Substitutions in a nanobody against a Giovannonibacteria protein

The target, an ATPase/histidine kinase/DNA gyrase B/HSP90 domain protein from Candidatus Giovannonibacteria: MKKILIIDDDRDFSRLLIGLLSKKYKIFAAYDGEEGLLKTNEIKPDLIILDLKMPKMNGIEFLKKIQTGNQTGELPIPILIVSNLDDTEKISEGIALGVRGYIIKSEENFLTIEQDIDRILL

The starting nanobody: QVQLVESGGGLVQAEGSLRLSCLVSGDVFSNNIMGWYRQAPGKQREFVARIFGVDLPAYADSVRGRFTISKDNSKKTLYLQMGSLQPEDTAVYYCRLIDGKDYWGQGTQVTVSS

Here is the predicted structure of the unmutated complex.
């Protein structure tokens, strides 16, 4: 069963997404970027769902630490950003760091997130 | 400078088909977010479909199974193939591109008659 790590400080969003996905995937959660880094190393997930706006370590900082620590020029694990529309420069920065997809929470729903997850993992 | 020009709209009968095109002018990254949104009279603009790169499409529930989004990077064109059209699909359809900035086209009218 493929493993997904959700890194998002919004506990209600994470709980709902876990509820949707748990029949198909093994789901783990982290609630900030520092916890996300630790769990990434421990779990070695097949996919990371990443929010950009988080306390302590934001999603862009998380991406930079994963990239720097693991490889030259590519992310070691597919990453799907699921975040609110705030700043198109952060979207562009995530794309440049090599994310596999990007979803704007306020414009899409959990079913489009599941569509992306299934395409990436299946 | 990036510009988006939609075309292919028009009047079509229910159960009919239309193909929308969005021509992108200017320099853009090949791996970007493009999508289609629509706005019916008196309603807010709503999500229809988007594609990340060329191979990660997603659709609103109301159009899934009937519409297909695709992109041809060599022609700098985003497509929306619309099938099984219904009167509730009547709207102005907008192309969107996110690539460092958020770009919108001027829209193309789709009218589905019963």
């Amino acid at each position: 069963m493929k493993k997904i790590l959700i890194i998002d400080d919004d506990r209600d969003f994470s709980r709902l997404l876990i509820g949707l996905l748990s029949k198909k995937y093994k789901i783990f959660a982290a609630y900030d970027g520092e916890e996300g880094l630790l769990k990434t190393n421990e779990i070695k997930p097949d996919l990371i769902i990443l929010d950009l706006k988080m306390p302590k370590m934001n999603g862009i900082e998380f991406l930079k630490k994963i990239q720097t620590g693991n490889q030259t020029g590519e992310l070691p694990i597919p990453i799907l950003i699921v975040s609110n529309l705030d700043d198109t420069e952060k979207i562009s920065e995530g794309i440049a760091l090599g994310v596999r997809g990007y979803i704007i929470k306020s414009e899409e729903n959990f079913l489009t997130i599941e569509q992306d997850i299934d395409r990436i993992l299946l | 400078q990036v510009q988006l020009v939609e075309s292919g709209g028009g009047l079509v009968q229910a159960e009919g088909s239309l193909r929308l095109s969005c021509l992108v002018s200017g320099d853009v990254f090949s791996n970007n977010i493009m999508g289609w949104y629509r706005q019916a009279p008196g309603k807010q603009r709503e999500f229809v479909a988007r594609i990340f790169g060329v191979d990660l499409p997603a659709y609103a529930d109301s159009v899934r199974g009937r519409f297909t989004i695709s992109k041809d990077n060599s022609k700098k064109t985003l497509y929306l193939q619309m099938g099984s059209l219904q009167p509730e699909d009547t709207a102005v359809y907008y192309c969107r591109l996110i690539d460092g900035k958020d770009y919108w086209g001027q829209g193309t009218q789709v009218t589905v008659s019963s």

Residues are numbered sequentially along each chain, not by an antibody scheme. All structures and effects described here were computed, and none rests on a binding measurement.

The site comprised a target helix bearing Thr88, Ile91, Ser92 and Ile95, a strand around Tyr102, and a charged stretch from Glu107 to Arg119. The nanobody's CDR3 met that helix, while CDR2 reached across the strand to the charged stretch. Each mutant was compared with the reference, the best design up to that point.

1. F29G with P57Q ranked higher than the starting design. In CDR2, Pro57 had packed against target Arg119, whereas Gln57 hydrogen-bonded to it, a good use of an amide beside a guanidinium group. In CDR1, Phe29 had only grazed target Ser92, and glycine made no lasting contact. The new bond may explain the gain, though neither substitution was tested alone. Both were carried forward.

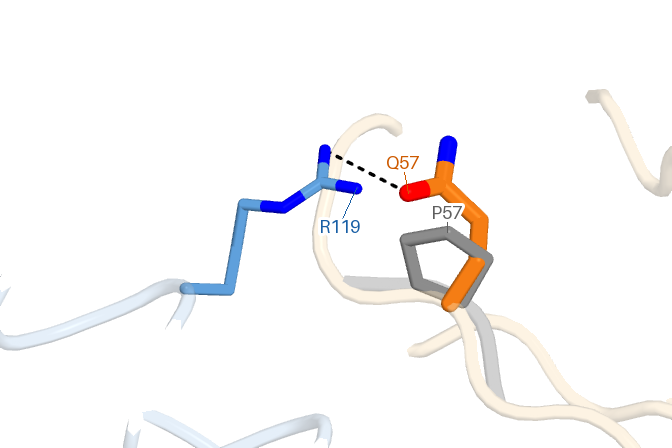
P57Q beside target Arg119, with the old side chain gray, the new one orange and target residues blue. Here and below, any dashes link polar atoms that lie close in one sampled model; some don't hold up in repeat predictions, and the text doesn't count them.

2. The predicted effect of I33L, M34A, D99Y and G100Y was positive. Leu33 in CDR1 kept the contact with target Tyr102 and also reached Ile104. In CDR3, Tyr100 retained glycine's backbone hydrogen bonds to target Thr88 and Ser92 and added packing on Ser92. Binder positions 34 and 99 still had little or no target contact. The added packing plausibly outweighed some lost CDR2 contacts, and this mutant became the reference.

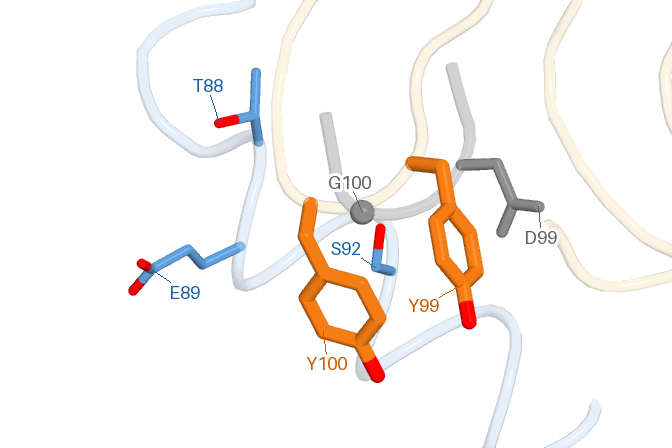
G100Y and D99Y near target Thr88, Glu89 and Ser92.

3. L56Q, Q57L, I98Y and Y100T together ranked far lower, and no reliable binding pose emerged. In the reference, Leu56 lay against target Asp116 and Arg119, Gln57 bonded to Arg119, and Ile98 and Tyr100 rested on the Thr88 helix. Disturbing both ends of the interface at once may have been too much.

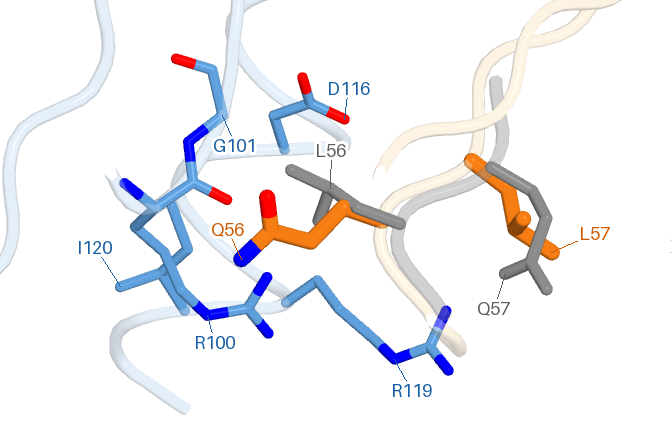
L56Q and Q57L overlaid on the reference pose, near target Asp116, Arg119 and Ile120.

4. L33K, R50L, Y99Q and Y100R were predicted to be strongly deleterious. The mutant could not be placed confidently, so explanations are inferences from the reference. Leucine could not reproduce the salt bridges from CDR2's Arg50 to target Glu108 and Asp116, and Lys33 would bring a charge to the largely nonpolar target pair Tyr102 and Ile104.

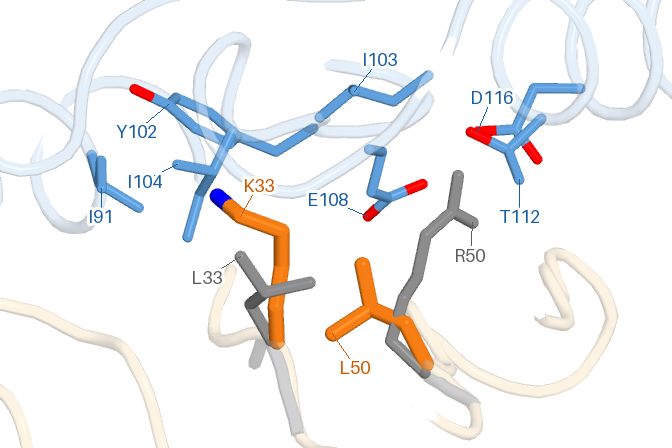
R50L and L33K overlaid on the reference pose, near target Tyr102, Ile104, Glu108 and Asp116.

5. Predicted affinity was much lower with N31L, R96L, I98L and Y100E, and the binding mode was uncertain. Asn31 had packed on target Ile95, and Ile98 and Tyr100 on the same helix. CDR3's Arg96 had formed a salt bridge with target Glu107, which leucine cannot do, but any of the substitutions could have contributed.

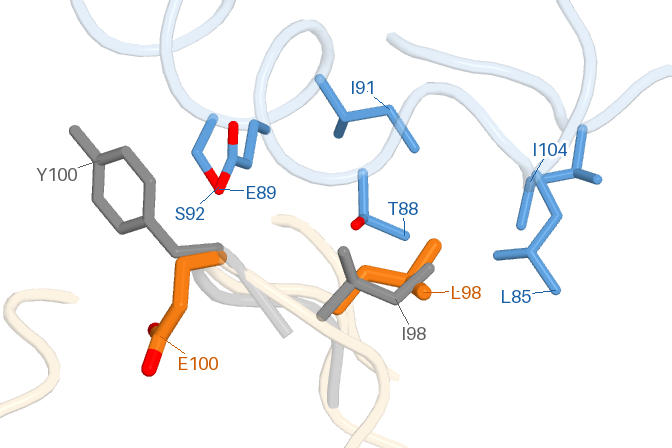
Y100E and I98L overlaid on the reference pose, near target Thr88, Glu89, Ile91 and Ser92.

6. R50Y with D55K had a large negative predicted effect and gave no dependable pose. Tyrosine removed the positive charge facing target Glu108 and Asp116. Asp55 in CDR2 had paired with target Arg100, which a lysine would be expected to repel.

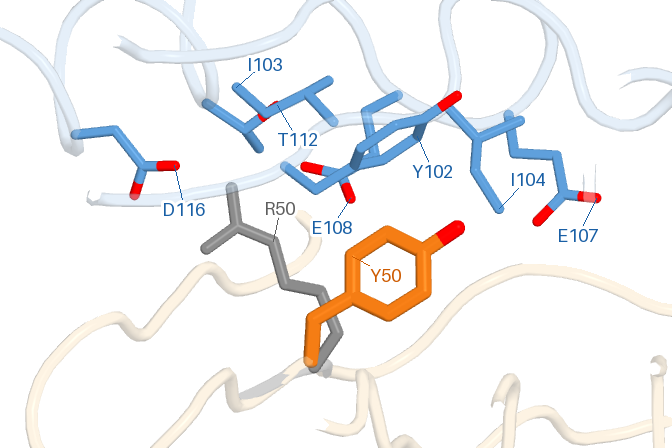
R50Y overlaid on the reference pose, near target Tyr102, Glu108 and Asp116.

7. The R50F and L56S mutant also ranked far lower, without a well-defined complex. Phenylalanine offered bulk but no charge to the target's acidic pair, and serine was probably too small to replace leucine's packing along target Asp116 and Arg119.

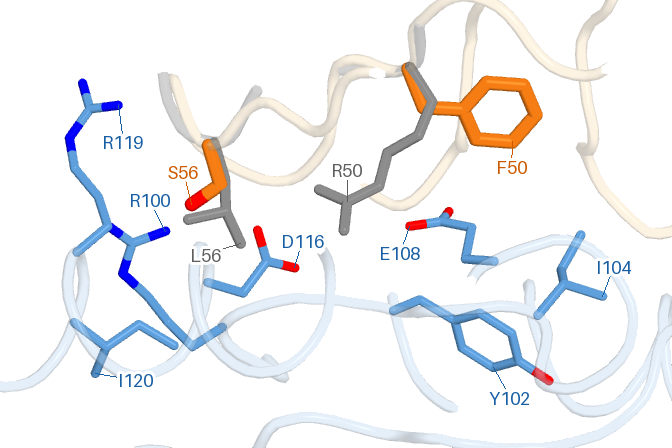
R50F and L56S overlaid on the reference pose, near target Glu108, Asp116 and Arg119.

8. Combining F52K, Q57I, Y100R and D102T made predicted affinity much lower. Phe52 in CDR2 had covered target Ile95 and Val99 through Tyr102. Lys52 kept only Tyr102 among these and formed salt bridges with target Glu108 and Asp116. Ile57 lost the bond to target Arg119, the binder's Arg100 lost the backbone bonds to the helix, and Thr102, like aspartate, only brushed target Leu85. Framework Tyr37 also left target Glu107. The new charge pairs apparently could not repay these losses.

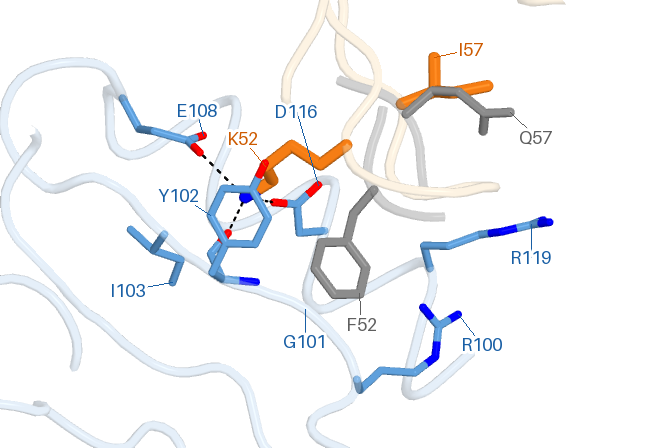
F52K and Q57I near target Arg100, Tyr102, Glu108, Asp116 and Arg119.

9. N32Q was predicted to be neutral. Asn32 in CDR1 had only skimmed target Ile95, and glutamine made no stable contact, so little seemed to be at stake. The reference was unchanged.

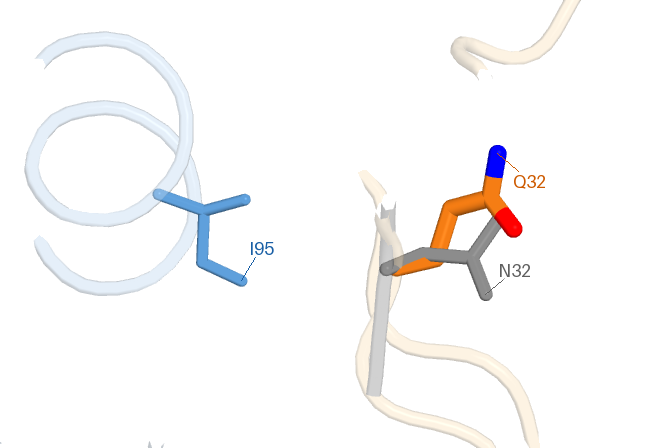
N32Q near target Ile95.

10. For F52I with D55I, the predicted effect was strongly negative, and no convincing pose was found. Isoleucine is hydrophobic but lacks the broad ring that Phe52 laid against the target strand. At binder position 55, it could not pair with target Arg100.

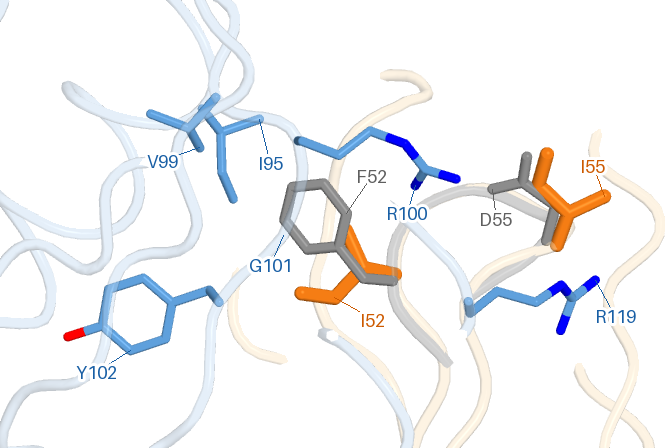
F52I and D55I overlaid on the reference pose, near target Ile95, Arg100, Tyr102 and Arg119.

11. D55G with R96Y ranked far below the reference, with the complex left unresolved. The substitutions removed the charged partners of target Arg100 and Glu107, respectively, and their effects could not be separated.

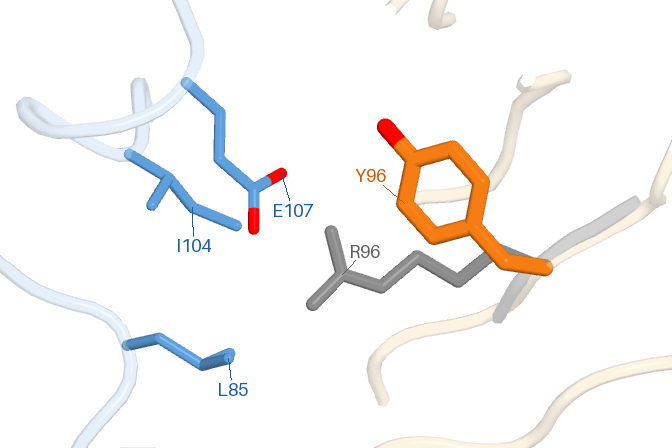
R96Y overlaid on the reference pose, near target Leu85, Ile104 and Glu107.

12. D55E with Y100G was predicted to be highly deleterious. Glu55 kept the backbone bond to target Arg119 but lost the salt bridge to target Arg100, suggesting that length mattered as well as charge. Gly100 kept its backbone bond to target Ser92 but lost the packing there and the bond to Thr88. Binder Ile98 also came away from Thr88.

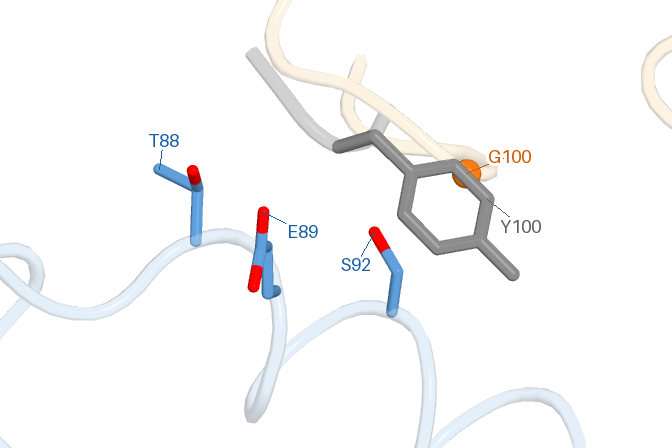
Y100G near target Thr88, Glu89 and Ser92.

13. With D102L alone, predicted affinity was higher. Asp102 in CDR3 had hardly reached target Leu85, whereas leucine packed against it. Replacing a carboxylate with a nonpolar side chain beside a target leucine probably accounted for the gain. The mutant became the reference.

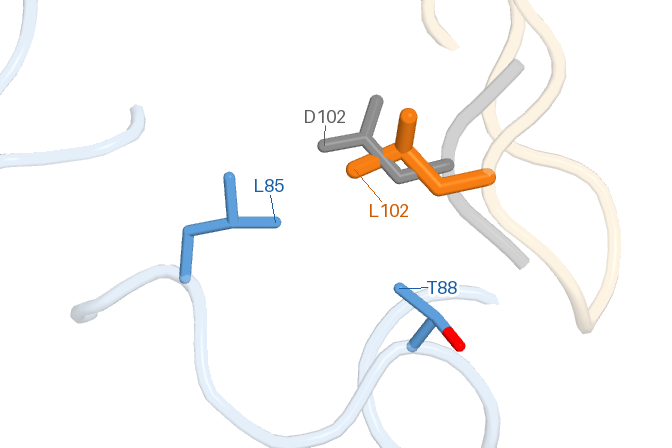
D102L near target Leu85 and Thr88.

14. R50K with D55A ranked much lower. Lys50 preserved the salt bridges to target Glu108 and Asp116 and added a bond to the backbone of target Tyr102. Ala55, however, lost the pairing with target Arg100 and the backbone bond to Arg119. Binder Phe52 also slipped off target Tyr102, and Leu33 off Ile104. Losing the aspartate was a plausible cause, although the lysine could not be cleared.

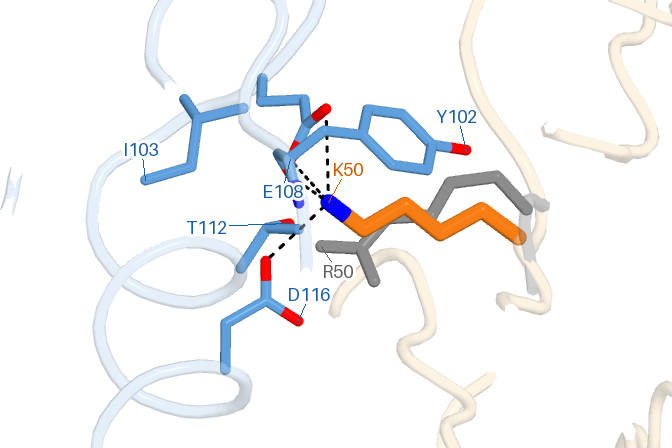
R50K near target Tyr102, Glu108 and Asp116.

15. L33M with A58K had a strongly negative predicted effect. Met33 held target Tyr102 but not Ile104. In CDR2, Ala58 had packed on target Thr112, and Lys58 reached farther to form salt bridges with target Glu108 and Asp116. Meanwhile binder Arg50 lost Asp116 and gained Glu107, so the lysine may have displaced an existing partner from an acidic patch that was already served.

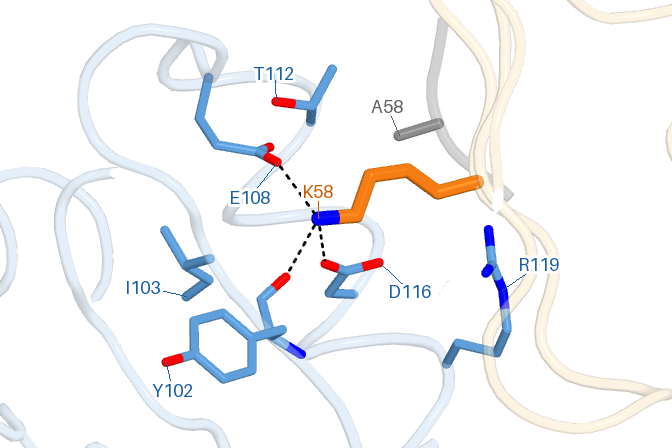
A58K near target Tyr102, Glu108, Thr112 and Asp116.

16. A58G with L102Y was predicted to be beneficial. Gly58 gave up alanine's packing on target Thr112 and made only glancing contact. The binder's Tyr102 traded packing on target Leu85 for packing on Thr88 and a hydrogen bond to Asp86, suiting a ring with a polar tip. That may explain the gain, though glycine's share is unknown. Both substitutions were kept.

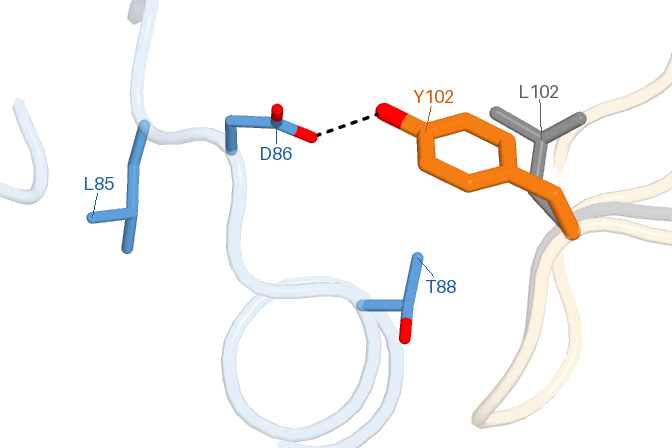
L102Y near target Leu85, Asp86 and Thr88.

This last mutant was the best design overall. It carried F29G, I33L, M34A, P57Q, A58G, D99Y, G100Y and D102Y, ranked far higher than the start, and had a confidently predicted interface.

Its sequence: QVQLVESGGGLVQAEGSLRLSCLVSGDVGSNNLAGWYRQAPGKQREFVARIFGVDLQGYADSVRGRFTISKDNSKKTLYLQMGSLQPEDTAVYYCRLIYYKYYWGQGTQVTVSS

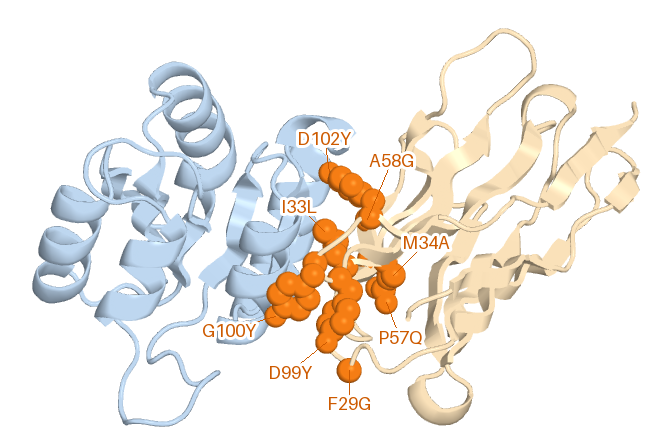
The final complex, with the target pale blue, the nanobody pale orange and side chains that differ from the start as orange spheres.

For this target, the predictions favor keeping a matched set of charges: binder Arg50 against target Glu108 and Asp116, Asp55 against target Arg100, and Arg96 against target Glu107, which binder Tyr37 also hydrogen-bonds. They favor aromatic or aliphatic packing around these, with Phe52 and Leu33 on the target strand, Leu56 along target Arg119, and Ile98 and Tyr100 on the Thr88 helix. At binder position 102, they prefer leucine or tyrosine to aspartate.

The predictions argue against removing those charges, replacing the Phe52 ring, or crowding the acidic patch with lysine at binder position 52 or 58. Even conservative replacements of Arg50 or Asp55 appeared only in mutants that ranked far lower. These warnings all come from combined substitutions, so they apply less certainly to any single residue.